# Side-chain recognition at an acidic edge of an OB-fold domain

An acidic protein surface poses a chemical problem for an antibody: carboxylates and exposed backbone groups give up water on binding and need new partners, while the nonpolar side chains among them need a close fit. The target here, a nucleic acid binding OB-fold domain of the tRNA/helicase type, presented such a mixture along a strand, a short helix and neighboring loops. Nothing was assayed; all structures and effects on binding were computed by a model.

Target sequence: MSTERPTPPDGYEQFESEDPDSDVPTVELGPGDVLEGLVLDLTEGEGEYGPWYRLKIKDESRGVVRYFAKDEVKRAAASDSIEVGEQIWVAMDTDEVTLERDDGSTHDYNPTMVAFPGGD

Starting antibody Fv: VH: EVQLVESGGGLVQPKGSLKLSCAASGFTFSDSVMNWVRQAPGKGLEWVARILSKRRNYATYYADSVKDRFTISRDDSQSMLYLQMNNLKTEDTAMYYCVRIATLKYNGRRIKGLAYWGQGTLVTVSA VL: DIQMTQSTSSLSASLGDRVTISCRASQDIEKFLNWYQQKPDGTVKVLIYYANILGSGVPSRFSGSGSGTDYSLTISNLEQEDIATYFCQQDYGQHWTFGGGTKLEIK

A model of the two together, with the target as the first chain:
């Protein structure tokens, strides 16, 4: 009939998993997409192709999401230019940039941009 | 060693103005996020304002209680933090502290706290 | 703004006791909560970062816990030097706020 939630005895510490964000979706931006909201968290690590930076953002339209920083967002994270607790605007440009590789081939991509409010 | 020394406090009448200064040393000031925190006599701590580093174009944030009356600013070449206080009210009476954030990284997460405090300078707003 | 509530404004305990000070946020602050100690002479020291990370040089008898809206600071084996006022503070939003403080006295 009744269910009672057990709690640890006094003097015990309850173990909790390391990643409380495991069920927060990760978004990928497409051309013209905007991610705008409060930066809740910034984490970093080392990957196969160098460092990565992951933001947790309370986006005004999507709710709470995770985003792996690219382009100017990644450069901002790497230079300690992103403050947890502030608003951020992230957008993938609809205009493409063309890169030329060492072998003369080309590669087009849509760069990601970042902006911040000027403060109060 | 980090040192923060406030000055410029004193007695001022309501609707008056006062400018506080904080001289900083012992760290790279231009990389820092700086704050003012105040404490009214017999009361708790109240965060007042912060100013971000040069890389963030000195963006500012203010508590609602002081917004549009106080202006936080800095001079990185002199390692100085300032608080211009205008239209002062009796409830602005407090000890004002210059405070530097410490930034830590724990398991890849960036966290912070108000770790370095000056001795404070007293502002009294009284008719 | 996010309001921080320390429901106990003063607390009295004996040397050697274990003491717990509570702090409640008006919304989920995701463990972005710090604890500060203000000694009677007015000096302020950060004790705990991010709900449970001990600050540099802080004795291990201090510990923090909590998540969501509910947080606590525990002082075990209370010592004379622990006479102080303790403040919680959130840095989750753009506008930071402190709790009202809990003054700890030793009998």

Numbering runs sequentially along each chain. Antibody residues are marked heavy or light, and all others belong to the target. Each trial was made from, and compared with, the best design so far, called the incumbent.

## 1. Heavy R109→V

The heavy R109→V variant was predicted to bind less strongly than the incumbent. In CDR-H3, the arginine had packed against D41 and formed a salt bridge with it. The variant could not be placed reliably, but valine offers neither charge nor a side-chain hydrogen bond, and may have left the carboxylate unpartnered.

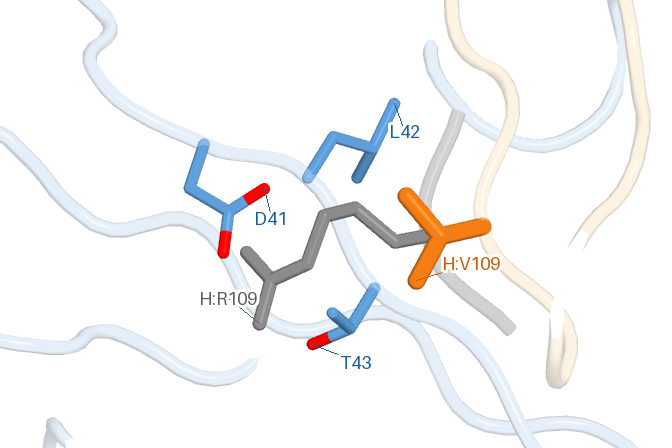
Heavy R109→V, overlaid on the earlier pose near D41, L42 and T43, with the old side chain gray, the new one orange and target residues blue. Throughout, dashed lines are the polar contacts of just the one model drawn; a bond that most other predictions lack is treated as absent in the text.

## 2. Heavy K112→A

The computed verdict on heavy K112→A was detrimental. This CDR-H3 lysine had donated a hydrogen bond to the backbone of V84. Alanine cannot do so, which plausibly explained the decline, although the variant's binding geometry was uncertain.

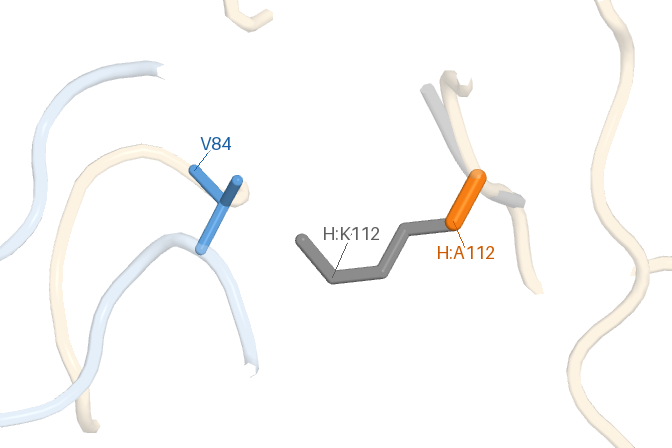
Heavy K112→A, overlaid on the earlier pose beside V84.

## 3. Heavy K105→D

Introducing heavy K105→D lowered predicted binding. The lysine, also in CDR-H3, had lain against E44 in a salt bridge. No dependable structure emerged, but an aspartate would presumably turn that attraction into repulsion.

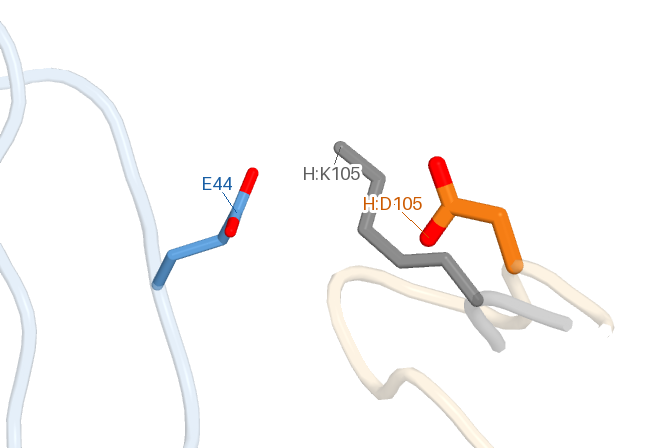
Heavy K105→D, overlaid on the earlier pose beside E44.

## 4. Heavy R110→S

With heavy R110→S, modelled binding was weaker than the incumbent's. This CDR-H3 arginine had packed on L42, paired backbones with it, formed salt bridges with E44 and D80, and hydrogen-bonded to the backbone of A77. The variant's placement was unresolved; serine was probably unable to replace the long, charged side chain linking strand and helix.

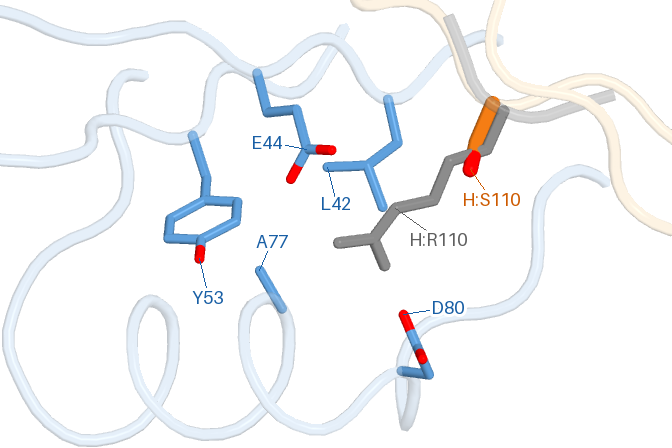
Heavy R110→S with L42, E44, Y53, A77 and D80.

## 5. Heavy G108→M

Heavy G108→M was judged detrimental to predicted binding. The glycine had joined the CDR-H3 backbone to that of E44 through a hydrogen bond. Methionine might crowd this approach or disfavor the loop's conformation, but without a trustworthy model of the complex neither explanation could be confirmed.

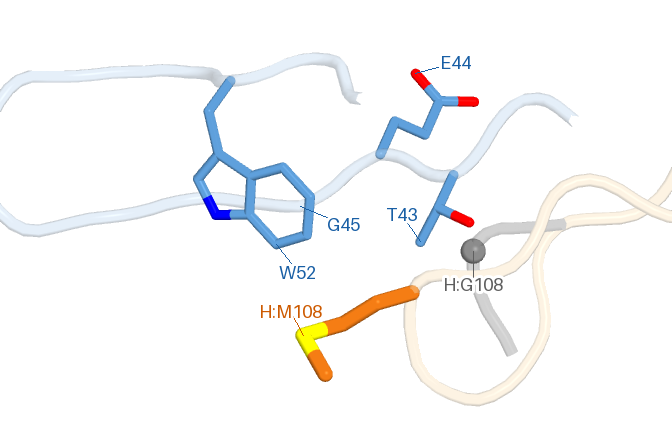
Heavy G108→M near T43, E44, G45 and W52.

## 6. Heavy R56→S

Heavy R56→S brought no appreciable shift in predicted binding. The CDR-H2 arginine had packed on S81 and F116, formed a salt bridge with E86 and hydrogen-bonded to the S81 backbone. Serine kept only the hydrogen bond, while heavy N57 gained one to the F116 backbone, perhaps in compensation. The incumbent remained the starting design.

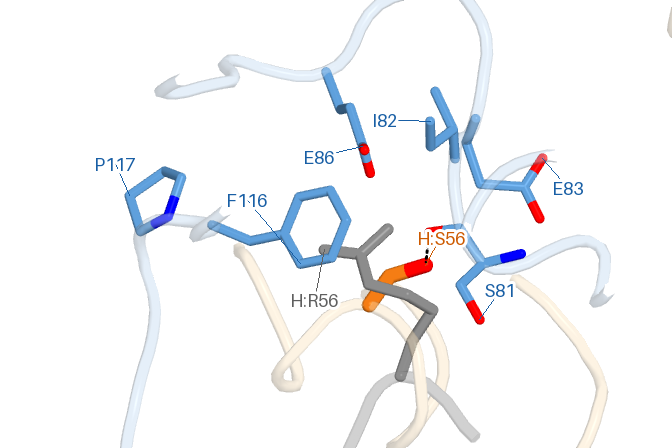
Heavy R56→S among S81, E83, E86 and F116.

## 7. Light E30→H

The light E30→H variant was predicted to bind more strongly, and became the incumbent. The CDR-L1 glutamate had formed a salt bridge with K56 but lay near the like charge of D21. Histidine instead packed on L40. Elsewhere, light F32 gained packing on G85, light G93 a backbone hydrogen bond with G85, and light H95 packing on D120. Relief of repulsion and a closer light-chain fit probably outweighed the lost ion pair.

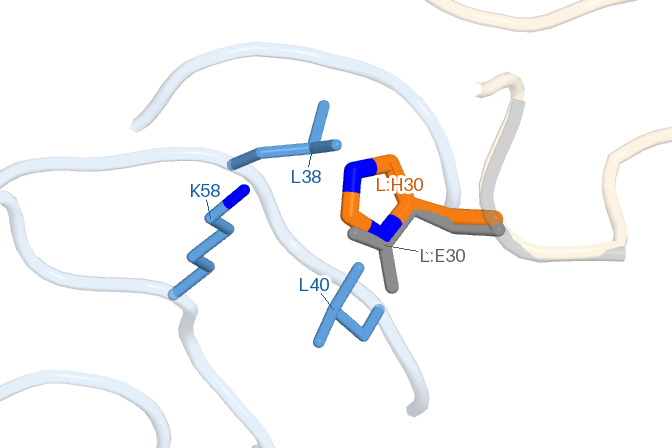
Light E30→H near L38, L40 and K58, with the old binder overlaid on the new pose.

## 8. Heavy R109→S

For heavy R109→S the computed verdict was strongly beneficial, and the change was carried forward. Serine replaced the arginine's packing and salt bridge at D41 with hydrogen bonds to D41 and T43, and heavy K112 gained packing on V84. Together with the valine result, this suggested that the position suited a compact hydrogen-bonding group: a charge was unnecessary, yet shortening alone was insufficient.

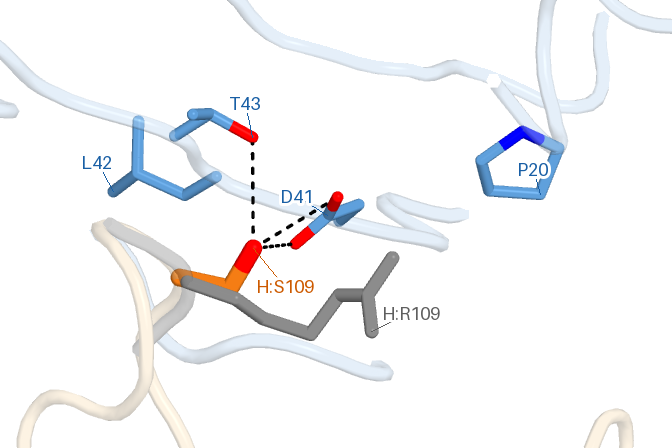
Heavy R109→S with P20, D41, L42 and T43.

## 9. Heavy R110→I

Introducing heavy R110→I caused a large decline in predicted binding. Isoleucine preserved the packing and backbone hydrogen bond at L42, but lost the links to E44, D80 and A77. Heavy S109 also lost its bond to T43, and heavy K112 its packing on V84. Since neither serine nor isoleucine had substituted for arginine, the long cationic side chain appeared to be what mattered.

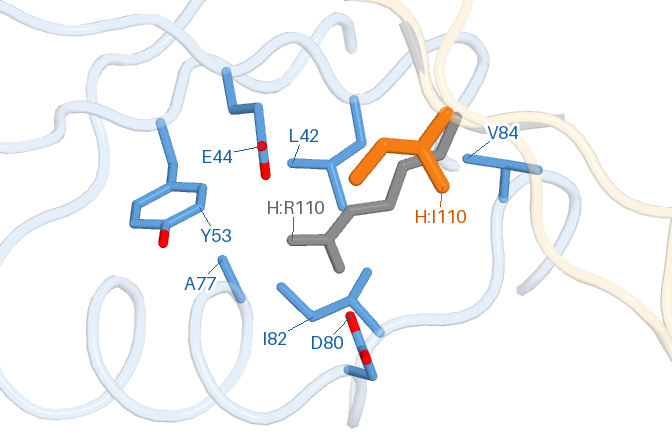
Heavy R110→I with L42, E44, A77 and D80.

## 10. Light H95→F

The light H95→F variant was modelled as binding far less strongly than the incumbent. In CDR-L3, histidine had packed on D120 and hydrogen-bonded to it, whereas phenylalanine only grazed it. Packing on D120 also passed from heavy Y61 to heavy Y62. A ring lacking polar atoms was apparently a poor partner for this acidic residue.

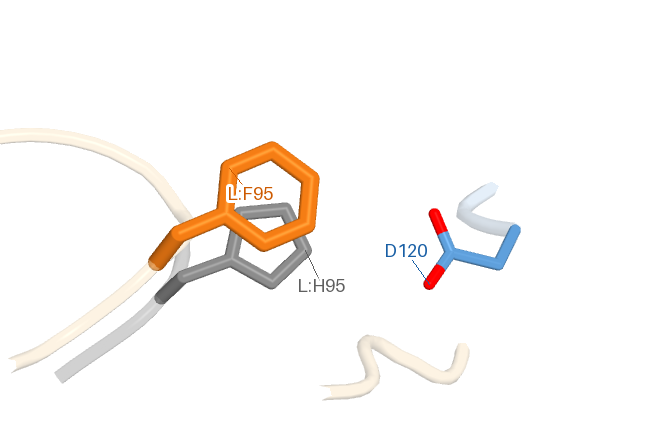
Light H95→F beside D120.

## 11. Light F32→M

Light F32→M was computed to be essentially inconsequential and was not retained. Methionine reproduced the CDR-L1 phenylalanine's packing on L40, V84 and G85 and added L38, although heavy K112 no longer packed on V84. A long, flexible nonpolar side chain seemed able to cover this patch as well as a ring.

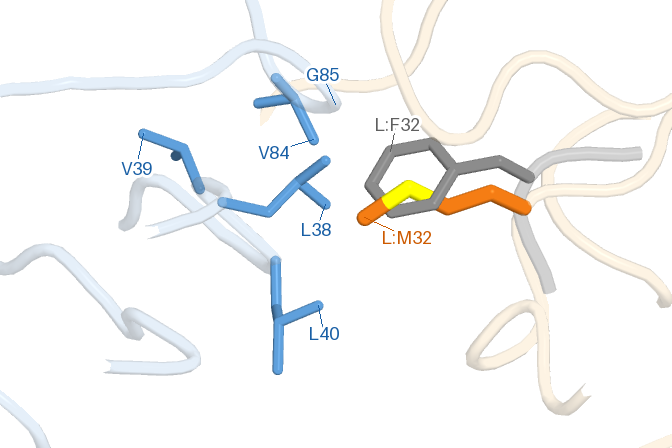
Light F32→M against L38, L40, V84 and G85.

## 12. Light Y92→V

Light Y92→V improved predicted binding and gave the new incumbent. By this stage the CDR-L3 tyrosine packed on L38, rather than on L40 as at the start. Valine kept that contact and added G85, while light H30 gained packing on L38. The smaller side chain may have let both light-chain loops settle closer to the target.

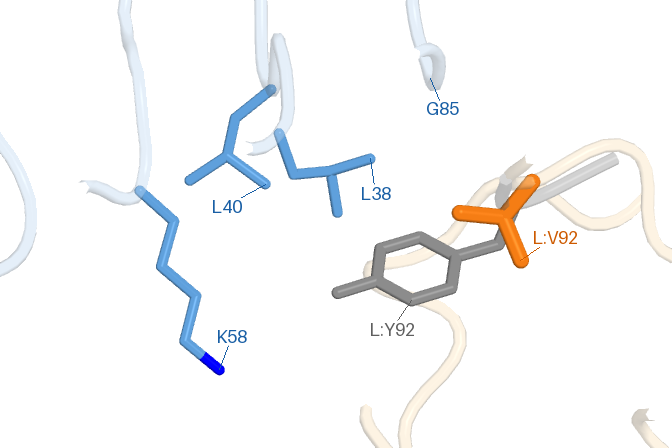
Light Y92→V near L38, L40, K58 and G85.

## 13. Light F32→V

With light F32→V, predicted binding was weaker than the incumbent's. Valine retained G85 but lost L40 and V84. Light Y50 gained a hydrogen bond to the L40 backbone, but the heavy R50 salt bridge to E83 disappeared, as did the packing of heavy Y61 on D120 and heavy K112 on V84. Unlike methionine, valine was probably too short to span the patch.

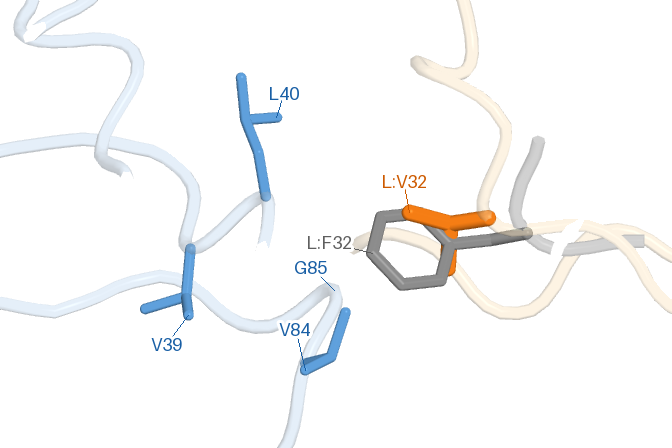
Light F32→V with V39, L40, V84 and G85.

## 14. Light Q94→E

The verdict on light Q94→E was neutral for predicted binding, and the incumbent stood. The CDR-L3 glutamine by now only brushed P117 and G118; glutamate placed a like charge near D120. The contacts did not explain why this carried no evident cost.

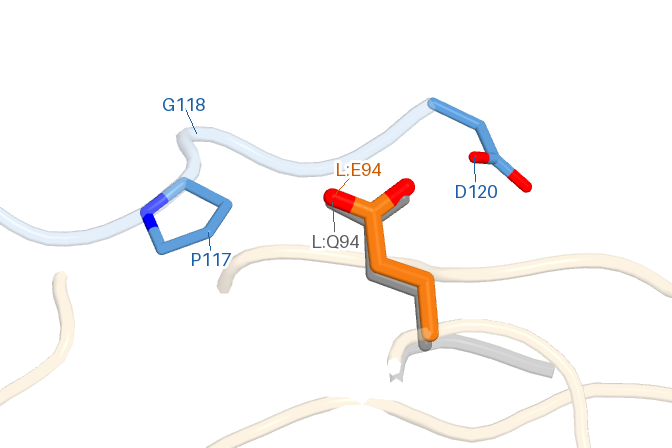
Light Q94→E near P117, G118 and D120.

## 15. Light Y50→W

Introducing light Y50→W left predicted binding about level, so tyrosine was kept. It had made only glancing contact with L40 from CDR-L2, whereas tryptophan packed on D41. Laying a larger ring against an acidic residue, without a hydrogen bond, perhaps offered little net return.

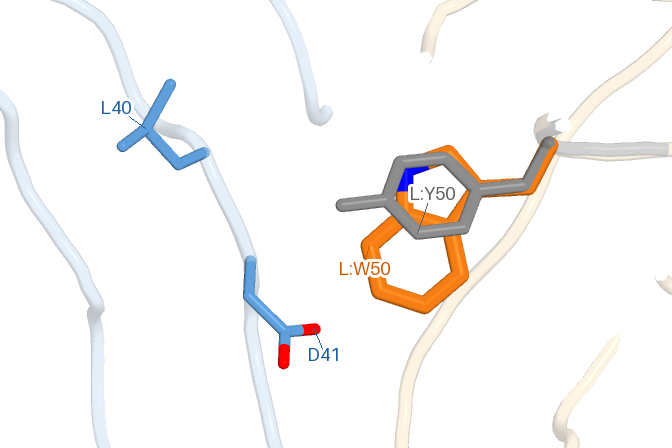
Light Y50→W near L40 and D41, with the old binder overlaid on the new pose.

## 16. Heavy A59→P

The heavy A59→P variant was expected to bind about as strongly as the incumbent and was not adopted. Alanine and proline alike scarcely reached G119, suggesting that this CDR-H2 position was peripheral and could accommodate a more constrained backbone.

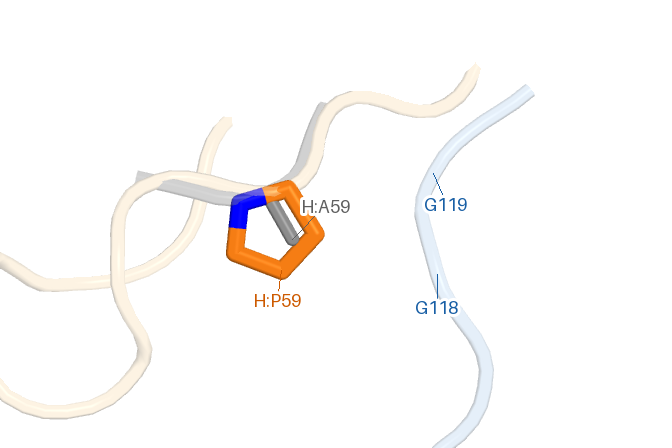
Heavy A59→P near G118 and G119.

## The resulting design and the preferences of the site

The best design came from trial 12 and combined light E30→H, heavy R109→S and light Y92→V. It was predicted to bind far better than the starting antibody, with a confidently modelled interface.

Final sequence: VH: EVQLVESGGGLVQPKGSLKLSCAASGFTFSDSVMNWVRQAPGKGLEWVARILSKRRNYATYYADSVKDRFTISRDDSQSMLYLQMNNLKTEDTAMYYCVRIATLKYNGSRIKGLAYWGQGTLVTVSA VL: DIQMTQSTSSLSASLGDRVTISCRASQDIHKFLNWYQQKPDGTVKVLIYYANILGSGVPSRFSGSGSGTDYSLTISNLEQEDIATYFCQQDVGQHWTFGGGTKLEIK

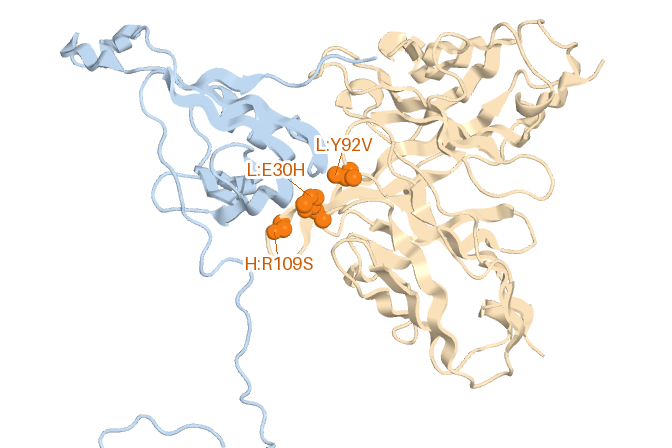
The final complex, with the target pale blue, the binder pale orange and side chains differing from the start shown as orange spheres.

The predictions favored a CDR-H3 that paired its backbone with the target strand at L42 and E44 and placed positive charge selectively. Heavy R110 served E44 and D80, heavy K105 paired with E44, and heavy K112 reached the V84 backbone. Glycine was preferred at heavy 108, and a small hydroxyl side chain at heavy 109 suited D41 and T43 better than arginine did.

For the light chain, they favored close coverage of L38, L40, V84 and G85, with histidine rather than glutamate at light 30, a long nonpolar side chain at light 32 and compact valine at light 92. D120, also held by the backbones of heavy T60 and heavy Y62, was best served by the hydrogen-bonding ring of light H95.

Heavy 56, heavy 59, light 50 and light 94 tolerated the changes tried without predicted gain. The changes to avoid, on these predictions, were reversing the charge opposite E44, adding bulk at heavy 108, shortening light 32 to valine, and removing the hydrogen-bonding side chains at heavy 109, heavy 110, heavy 112 or light 95.